The target was the regulatory protein RecX from a Crocinitomicaceae bacterium.

Target sequence: MEWKEKIRHWCARCERSRSETKSKLNSLIASPREADEFLEILEKEGFINEERFMRAFIHDHFKLKNWGPRKLYHALLKKGCESHQIEENLALITPKEVRNALNQTIALRFTLYPDEHKTHRERLIRYLQNRGYTLDNILSALSRL

Starting antibody Fv, numbered sequentially along each chain: VH: QVQLVQSGAEVKKPGSSVKVSCKASGGIVRDLVISWVRQAPGQGLEWMGWIIPKFGLTNYAQKFQGRVIITADESSNTAYMELNSLKSEDTAVYYCAKLDSEEPKKPFKQPSRWFAIWGQGTMVTVSS VL: DIVLTQTPLSLPVSLGDQASISCRSSQSLDGFLGGNGVHWYLQKPGQSPKLLIYKVSKRYSGVPDRFSGSGSGTDFTLKISRVEAEDLGVYFCSQGNLESPFTFGAGTKLELK

Co-folded model of the target and the binder:
Amino acid sequence: MEWKEKIRHWCARCERSRSETKSKLNSLIASPREADEFLEILEKEGFINEERFMRAFIHDHFKLKNWGPRKLYHALLKKGCESHQIEENLALITPKEVRNALNQTIALRFTLYPDEHKTHRERLIRYLQNRGYTLDNILSALSRL
Amino acid sequence: QVQLVQSGAEVKKPGSSVKVSCKASGGIVRDLVISWVRQAPGQGLEWMGWIIPKFGLTNYAQKFQGRVIITADESSNTAYMELNSLKSEDTAVYYCAKLDSEEPKKPFKQPSRWFAIWGQGTMVTVSS
Amino acid sequence: DIVLTQTPLSLPVSLGDQASISCRSSQSLDGFLGGNGVHWYLQKPGQSPKLLIYKVSKRYSGVPDRFSGSGSGTDFTLKISRVEAEDLGVYFCSQGNLESPFTFGAGTKLELK
């Protein structure tokens, strides 16, 4: 089976970043130049699209997993996306959506640690910061409890 | 309108401590973010730290970590800054100030804060 | 820590002059993690600082419209269209948020020639 068919199938299974696809190509073929050339072909054919990848990534991690915007930003940077493009896509998330995702994150956390906001407040704040929320958002959410 | 009124001037010896008070009026200290800033004679402004009394959270500038303690007392509606192990270089006017912010239109940005309302300042002189 | 560099450090003027003060940050204040640029204060002789301009260009309550602020990225400017005697003193810029250290510019002394 040809490596070209293998990479197309791999891209078709889910949205892939340009950087992730380049790494996959380099694992399938020895020529970096040939990998770069085929990366352009995959992009022209629509098997990869960086905007489509970022939107799918945000849906999967923000909408489904309630990752905060900072965690999304840093994760997309690690996927090789450009900072300007990441910011433009994250700007489509509204303040209300961020508050809702944060509230859901807190609610889920409280199923494990029901009084954490009273007994271990600094630990809760650190947890929520690690989930990608700003300190100001966190304090605003906690003030409403 | 919130107002901040500070305790009076102090003269201290090196190695001692000072505790400056900052009483809020026109507002409840629990609902404020209070920061401390100092200014040595003829010098600029230097941030020391802040407190968010509602959550008992503090943050100190690295230069003062281990020497400064910022507290708030809700019953007296007063914030305090204590500076330990005083040196002659600590001679300054010490200000408390209210930190304000606005919710950003882009929800990812940590909003900037500004020093909206300042106390009148407390001169602390450290001399041997 | 983000360094704010103010220029000039001393600005001699005549009353009625236009004055312009620069504040340059060591890092962009428009990035994803930063925002709202710098804020400006006036400290008159013997007084505490007073807020003039916040979020680059917004005048605080009671501040005359002869004061204006502008800028983006790393470069910010405070302008006074017609200097009055009550405008004399030291001007500071600041930046900061709850997650990072607050810093001030060294100050610009606006004084009569």
């Amino acid at each position: 089976m040809e490596w070209k068919e293998k990479i197309r199938h791999w891209c078709a299974r889910c949205e892939r970043s340009r950087s992730e696809t380049k790494s996959k190509l380099n694992s399938l073929i020895a020529s970096p130049r040939e990998a770069d050339e085929f990366l352009e072909i995959l992009e022209k054919e629509g098997f990869i699209n960086e905007e489509r990848f970022m939107r799918a990534f945000i849906h999967d991690h923000f909408k489904l997993k309630n990752w905060g915007p900072r965690k999304l930003y840093h994760a997309l940077l690690k996927k090789g996306c450009e900072s300007h493009q990441i910011e433009e896509n994250l700007a489509l998330i509204t303040p209300k959506e961020v508050r809702n995702a944060l509230n859901q994150t807190i609610a889920l956390r409280f199923t494990l640690y029901p009084d954490e906001h009273k007994t271990h407040r600094e630990r809760l704040i650190r947890y929520l910061q690690n989930r990608g929320y700003t300190l100001d958002n966190i304090l605003s959410a906690l003030s409403r409890l | 309108q919130v107002q901040l009124v500070q305790s009076g001037a102090e003269v201290k010896k090196p190695g001692s401590s000072v505790k400056v008070s900052c009483k809020a009026s026109g507002g409840i200290v629990r609902d404020l973010v209070i920061s401390w800033v100092r200014q040595a004679p003829g010098q600029g402004l230097e941030w020391m730290g802040w407190i968010i009394p509602k959550f008992g959270l503090t943050n100190y500038a690295q230069k003062f970590q281990g020497r400064v303690i910022i507290t708030a007392d809700e019953s007296s509606n007063t914030a305090y800054m204590e500076l330990n192990s005083l040196k002659s270089e600590d001679t300054a006017v010490y200000y408390c100030a209210k930190l304000d912010s606005e919710e950003p239109k882009k929800p990812f940005k940590q909003p900037s804060r500004w020093f909206a309302i300042w106390g009148q300042g407390t001169m602390v002189t450290v001399s041997s | 820590d983000i360094v704010l560099t103010q220029t000039p450090l001393s600005l001699p003027v005549s009353l009625g002059d236009q004055a312009s003060i620069s504040c340059r940050s060591s890092q962009s204040l428009d990035g994803f993690l930063g925002g709202n640029g710098v804020h400006w204060y006036l400290q008159k002789p013997g007084q505490s600082p007073k807020l003039l301009i916040y979020k680059v260009s917004k005048r605080y309550s009671g501040v005359p419209d002869r004061f204006s602020g502008s800028g983006s990225g790393t470069d910010f400017t405070l302008k006074i269209s017609r200097v009055e005697a009550e405008d004399l003193g030291v001007y500071f810029c600041s930046q900061g948020n709850l997650e990072s250290p607050f810093t001030f510019g060294a100050g610009t002394k606006l004084e009569l020639k």

Every structure and binding outcome here came from computation rather than experiment.

## Step 1: VH K106L + VL L33Y

VH Lys106, in CDR-H3, had no steady contact, while VL Leu33, in CDR-L1, lay against the target's Arg70. Honestly, the double mutant looked like an improvement in predicted binding, and it became the incumbent.

VH Leu106 met target Ala91, and VL Tyr33 kept Arg70 while hydrogen-bonding to His74. VH Pro107 also settled against target Pro69 and Leu90. Added nonpolar contact and tyrosine's polar tip could each have helped.

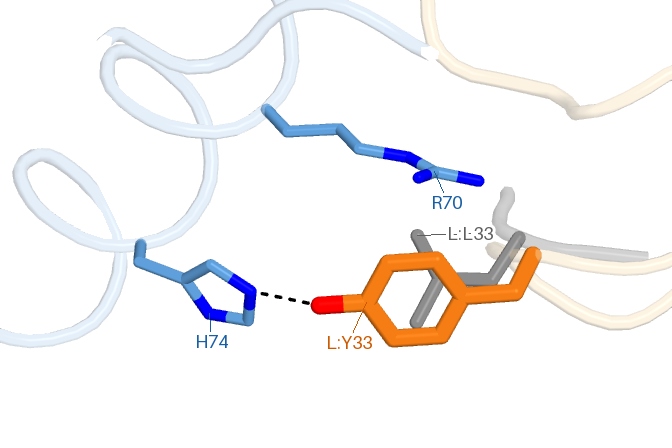
VL L33Y is shown with Arg70 and His74, with the old side chain gray, the new one orange and target residues blue. These views use one predicted model apiece and draw its polar contacts as dashes; a bond that most other predictions lack is treated as absent in the text.

## Step 2: VH P107N + VL Y33S

VH Pro107 rested on target Pro69 and Leu90, and VL Tyr33 spanned Arg70 and His74. Predicted binding went down against the incumbent.

VH Asn107 traded its packing for a backbone hydrogen bond to target Asn137, and VL Ser33 made no steady contact. Small polar residues probably covered this surface less well than the rings had.

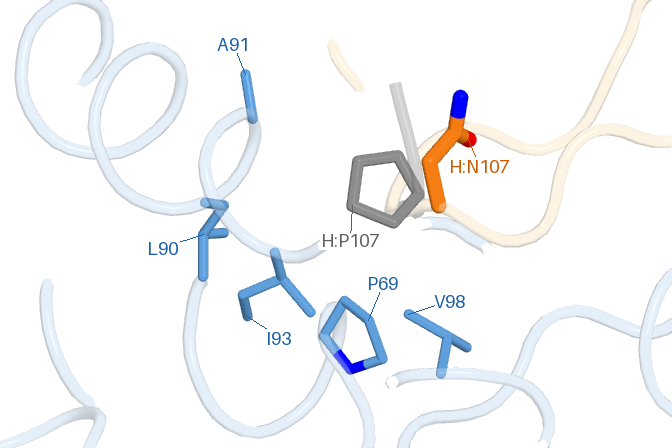
VH P107N is shown with target Pro69, Leu90, Ala91, Ile93 and Val98.

## Step 3: VH F55I + VH P107R + VL L98I

VH Phe55, in CDR-H2, touched target Arg121, Leu139, Leu142 and Ser143. VH Pro107 sat on Pro69 and Leu90, and VL Leu98, in CDR-L3, grazed Leu135, Asp136 and Leu139. Introducing these mutations lowered the predicted affinity.

VH Ile55 lost packing against target Arg121, while VL Ile98 moved closer to Leu135 and Asp136. VH Arg107 turned toward Pro95 and Val98, and leaving proline's nonpolar patch may again have been costly.

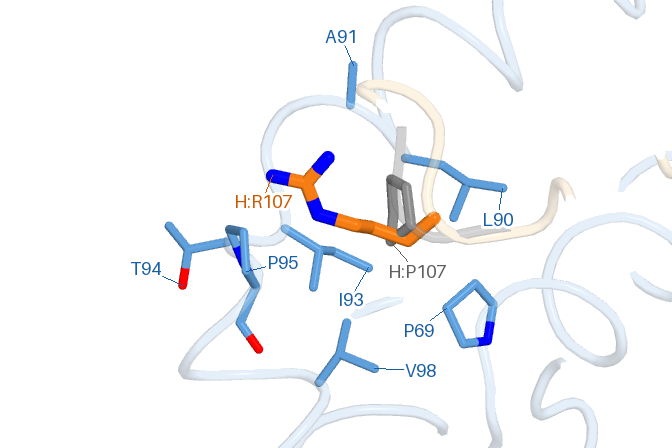
VH P107R is shown with target Pro69, Leu90, Pro95 and Val98.

## Step 4: VH F55G + VH R113K + VL F32L

VH Phe55 covered the patch around target Leu139, VH Arg113 formed a salt bridge with Asp136, and VL Phe32 leaned on Arg70 and Tyr73. With these mutations in place, the target was predicted to be engaged better, and all three were carried forward.

VH Lys113 kept the bridge, VL Leu32 kept target Tyr73, and VH Gly55 only brushed Arg121. Meanwhile, VH Ile52 reached Leu139, VH Lys54 reached Ser143 and VH Leu106 reached Glu87. Removing bulk may have let neighbors settle closer, though no mutation was tested alone.

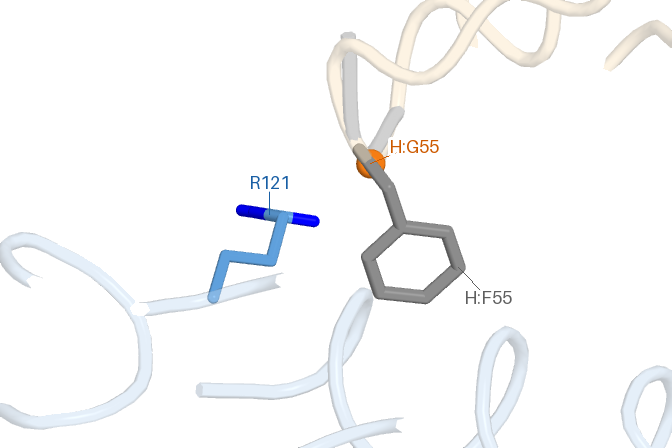
VH F55G is shown with target Arg121, with the old binder laid onto the new pose.

## Step 5: VH F108Y + VL E99Y

VH Phe108 nestled among target Pro69, Arg70, Tyr73, Glu87 and Leu90. VL Glu99 formed a salt bridge with Arg70, touched Leu135 and hydrogen-bonded to its backbone. Honestly, this mutant looked like a large step backward in predicted binding.

No reliable binding arrangement emerged, so new contacts could not be assigned. Tyrosine lacks glutamate's charge, making loss of the bridge to target Arg70 a plausible cause.

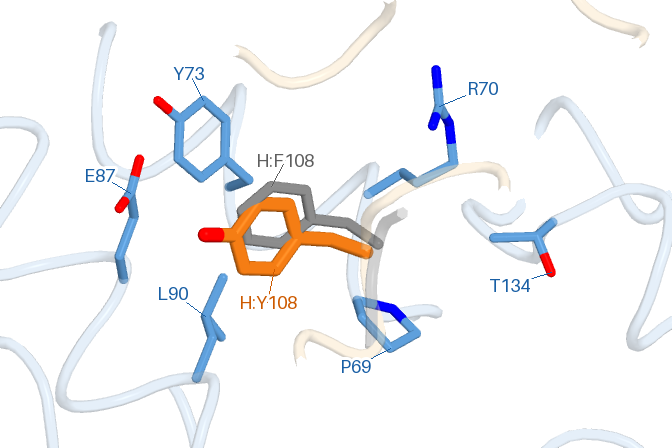
VH F108Y is shown with target Pro69, Arg70, Tyr73, Glu87 and Leu90.

## Step 6: VH P107L + VL L32W

VH Pro107 contacted target Pro69 and Leu90, and VL Leu32 contacted Tyr73. Computed binding fell far below the incumbent's.

VH Leu107 moved to target Pro95 and Val98, with a backbone hydrogen bond to Asn137. VL Trp32 added Arg70, but VH Phe108 lost Tyr73. Hydrophobicity alone seemed unable to replace proline, whose ring restrains the backbone, and tryptophan may have crowded the site.

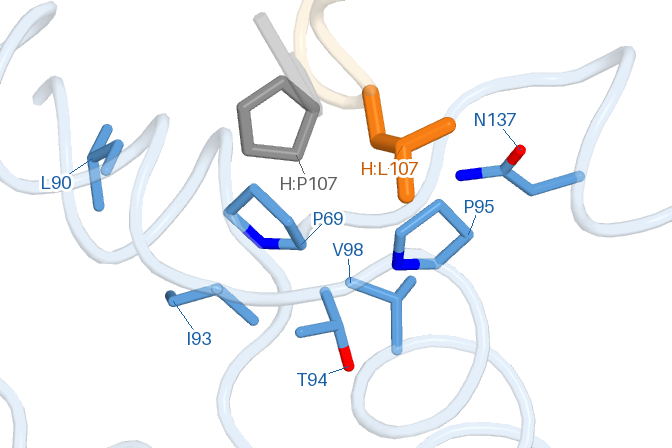
VH P107L is shown with target Pro69, Leu90, Pro95, Val98 and Asn137.

## Step 7: VH P107N + VL L32F + VL Y33R

VH Pro107 lay on target Pro69 and Leu90, VL Leu32 on Tyr73, and VL Tyr33 on Arg70 and His74. Introducing this trio sharply lowered the predicted affinity.

VH Asn107 shifted to target Val98 and the Ile93 backbone. VL Phe32 touched Arg70 and Tyr73, while VL Arg33 scarcely reached His74. Placing a positive charge near Arg70 may have compounded the loss of proline.

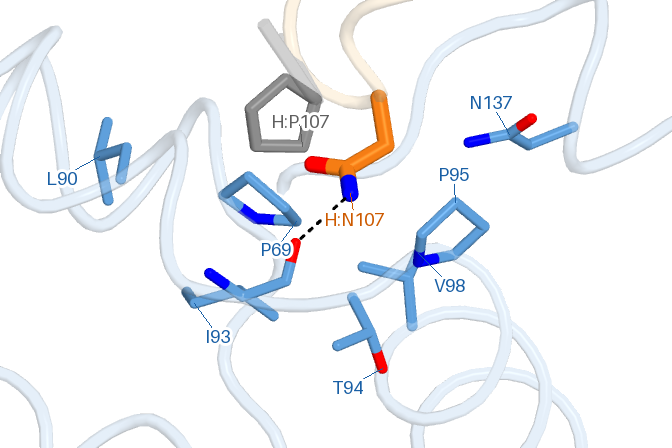
VH P107N is shown with target Pro69, Leu90, Ile93 and Val98.

## Step 8: VH L106Y + VH K113L + VL E99D

VH Leu106 touched target Glu87 and Ala91, VH Lys113 paired with Asp136, and VL Glu99 linked Arg70 and Leu135. With these mutations in place, modelled engagement was far worse than the incumbent's.

The complex could not be placed with confidence. Leucine cannot form a salt bridge, and aspartate keeps glutamate's charge with less reach. Both charge pairs may have suffered, though the bulkier VH Tyr106 could also have mattered.

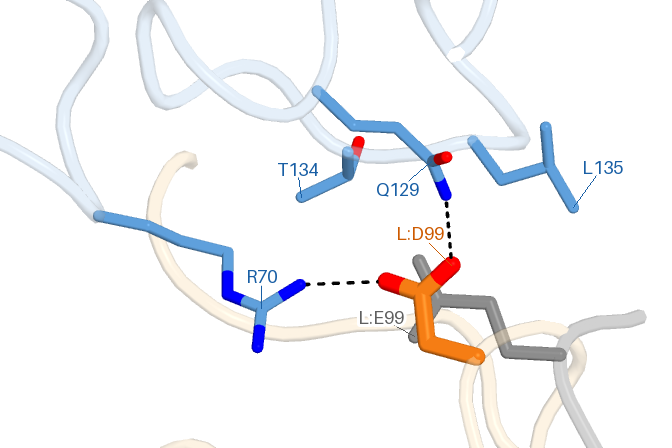
VL E99D is shown with target Arg70, Gln129, Thr134 and Leu135.

## Step 9: VH K54E + VH Q110E + VL Y33L

VH Lys54 touched target Ser143, VH Gln110 hydrogen-bonded to the backbone of Leu135 and Asp136, and VL Tyr33 held Arg70 and His74. Honestly, the mutant looked like a setback in predicted binding.

VH Glu110 kept those backbone bonds, but VH Glu54 made only glancing contact and VL Leu33 nothing steady. Losing tyrosine's contacts, or putting an acid beside target Asp136, could explain the decline.

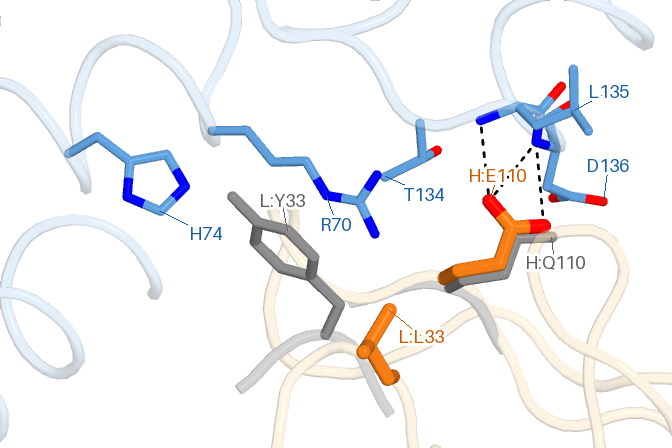
VH Q110E and VL Y33L are shown with target Arg70, His74, Leu135 and Asp136.

## Step 10: VH G55D + VH K113V + VL Y33W

VH Gly55 skimmed target Arg121, VH Lys113 bridged to Asp136, and VL Tyr33 contacted Arg70 and His74. Predicted binding dropped steeply against the incumbent.

The binder shifted. VH Asp55 gained a salt bridge with target Arg121, but VH Val113 had no steady partner. VL Trp33 spread over Pro69, Arg70 and Tyr73 without bonding to His74. The new bridge apparently could not offset the lost interactions.

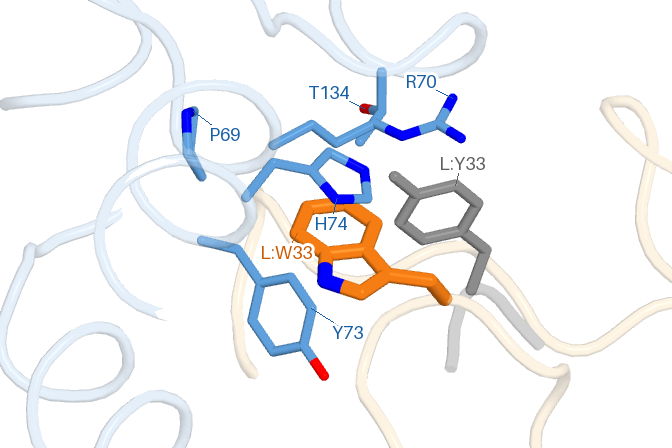
VL Y33W is shown with target Pro69, Arg70, Tyr73 and His74.

## Step 11: VH E103D + VH L106I

VH Glu103 lay against target Pro95, and VH Leu106 against Glu87 and Ala91. Introducing this pair greatly lowered the expected affinity.

Neither new residue kept a steady contact, and VH Pro107 lost target Leu90. Aspartate is shorter than glutamate, and isoleucine branches nearer the backbone than leucine, so these conservative swaps probably spoiled the loop's reach and fit.

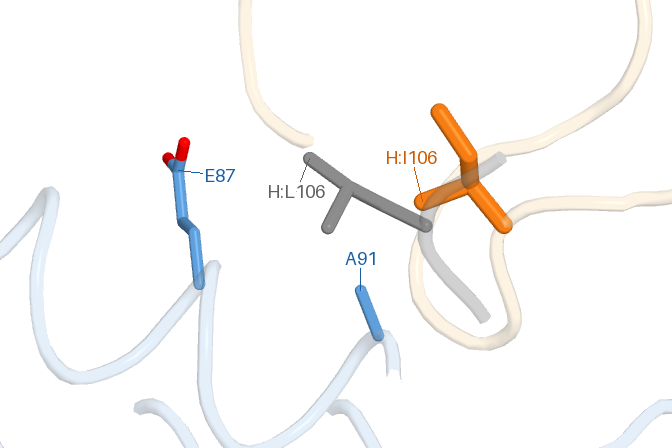
VH L106I is shown with target Glu87 and Ala91.

## Step 12: VH F108Y + VL Y33L

VH Phe108 occupied the site between target Pro69, Arg70, Tyr73, Glu87 and Leu90, while VL Tyr33 touched Arg70 and bonded to His74. With both mutations in place, predicted engagement was worse than the incumbent's.

VH Tyr108 kept phenylalanine's contacts and added a hydrogen bond to target Glu87. VL Leu33 held Arg70, adding a backbone bond, but lost His74, a possible cause of the decline. Because VH Tyr108 allowed a defined complex here, VL E99Y became the likelier source of step 5's collapse.

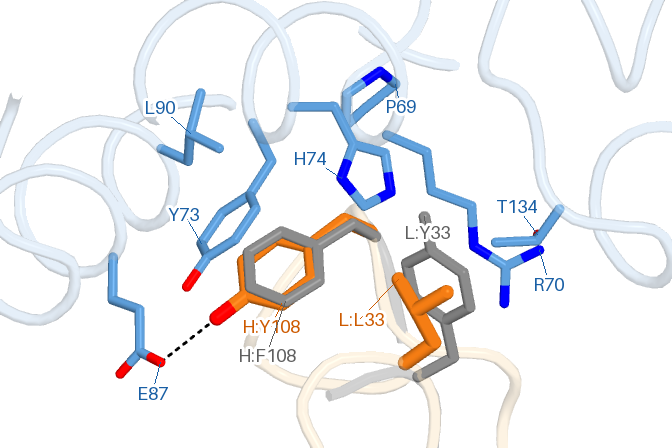
VH F108Y and VL Y33L are shown with target Arg70, Tyr73, His74, Glu87 and Leu90.

## Step 13: VH G55F + VL Y33L

VH Gly55 hardly met target Arg121, and VL Tyr33 engaged Arg70 and His74. Honestly, restoring these starting residues looked like a step backward in predicted binding.

VH Phe55 recovered its broad contacts, but VH Ile52 and VH Leu57 lost target Leu139, and VH Lys54 lost Ser143. VL Leu33 merely grazed Arg70. The phenyl ring seemed to displace its neighbors, although losing tyrosine might alone explain the outcome.

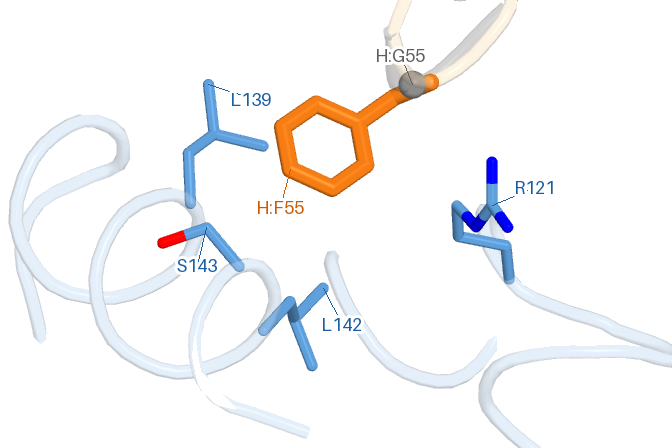
VH G55F is shown with target Arg121, Leu139, Leu142 and Ser143, with the old binder laid onto the new pose.

## Step 14: VH F108L + VH P111L + VL Y33P

VH Phe108 filled the site beside target Tyr73, VH Pro111 rested on Asp136, and VL Tyr33 reached Arg70 and His74. Computed binding ended far below the incumbent's.

VH Leu108 retained phenylalanine's partners, VH Leu111 bonded to target Asp136 through the backbone, and VL Pro33 lost steady contact. The binder moved, bringing VH Arg30 near the like-charged target Arg121. Removing one proline and adding another may have distorted the loops.

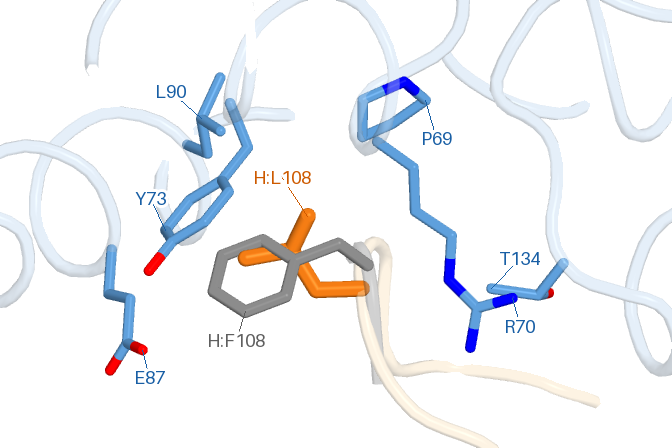
VH F108L is shown with target Pro69, Arg70, Tyr73, Glu87 and Leu90.

## Step 15: VH K54P + VH F108I

VH Lys54 touched target Ser143. VH Phe108 contacted Pro69, Arg70, Tyr73, Glu87 and Leu90, with a backbone hydrogen bond to Arg70. Introducing these mutations raised the predicted affinity, and both entered the incumbent.

VH Pro54 kept target Ser143, while VH Ile108 gave up only Glu87 and Leu90. VH Glu103 formed a salt bridge with Arg99. That bridge or a stiffer CDR-H2 may have helped, but the contacts did not settle which mutation mattered.

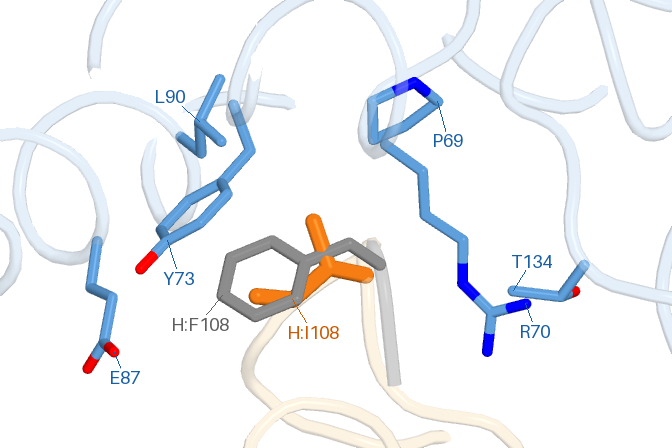
VH F108I is shown with target Pro69, Arg70, Tyr73, Glu87 and Leu90.

## Step 16: VH L57I + VL L32M

VH Leu57 lay against target Arg121 and Leu139, and VL Leu32 against Tyr73. With this pair in place, the target was predicted to be engaged about as well as by the incumbent, which was retained.

VH Ile57 kept the same partners, and VL Met32 added target His74. Both positions seemed to tolerate a similarly sized nonpolar side chain.

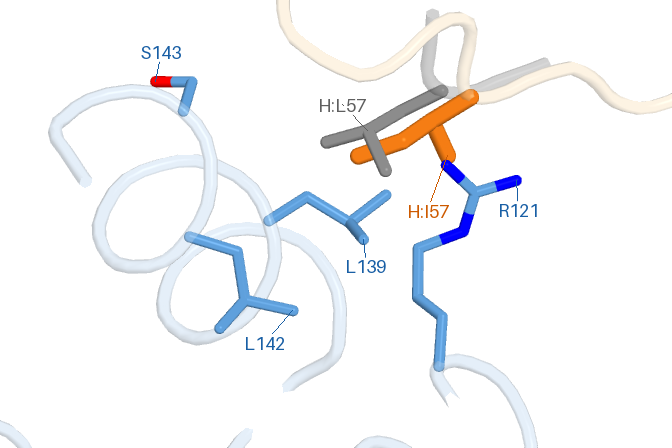
VH L57I is shown with target Arg121, Leu139, Leu142 and Ser143.

## What the predictions favored

The best design came from step 15, with a confidently modelled interface and far better predicted binding than the start. It carried VH K54P + F55G + K106L + F108I + R113K and VL F32L + L33Y.

Final sequence: VH: QVQLVQSGAEVKKPGSSVKVSCKASGGIVRDLVISWVRQAPGQGLEWMGWIIPPGGLTNYAQKFQGRVIITADESSNTAYMELNSLKSEDTAVYYCAKLDSEEPKLPIKQPSKWFAIWGQGTMVTVSS VL: DIVLTQTPLSLPVSLGDQASISCRSSQSLDGLYGGNGVHWYLQKPGQSPKLLIYKVSKRYSGVPDRFSGSGSGTDFTLKISRVEAEDLGVYFCSQGNLESPFTFGAGTKLELK

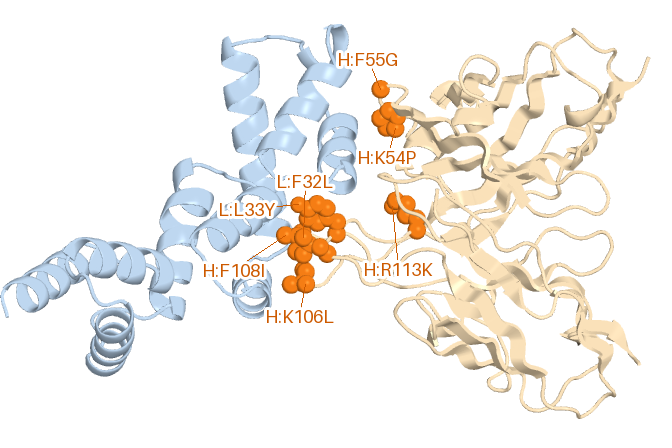
The whole final complex is shown with the target pale blue, the binder pale orange and side chains differing from the start as orange spheres.

Mutations always came in groups, so these preferences remained inferences. On the target's helical surface from Pro69 to Ala91, the predictions favored closely fitted nonpolar residues: VH Leu106, Pro107 and Ile108, and VL Leu32. They also favored VL Tyr33, which combined packing against target Arg70 with a hydrogen bond to His74.

Around that core, they favored charges with enough reach: VL Glu99 for target Arg70, VH Glu103 for Arg99, and lysine or arginine at VH 113 for Asp136. Neutral VH Gln110 bonded to the target's Leu135 and Asp136 backbone, with VH Pro111 alongside. In CDR-H2, they favored glycine at VH 55, with VH Trp50, Ile52 and Leu57 covering target Leu139 and VH Pro54 meeting Ser143.

The changes to avoid were those that recurred in designs with weaker predicted binding: replacing VH Pro107 or VL Tyr33, shortening the interface glutamates, removing the positive charge at VH 113, and putting an aromatic ring back at VL 32.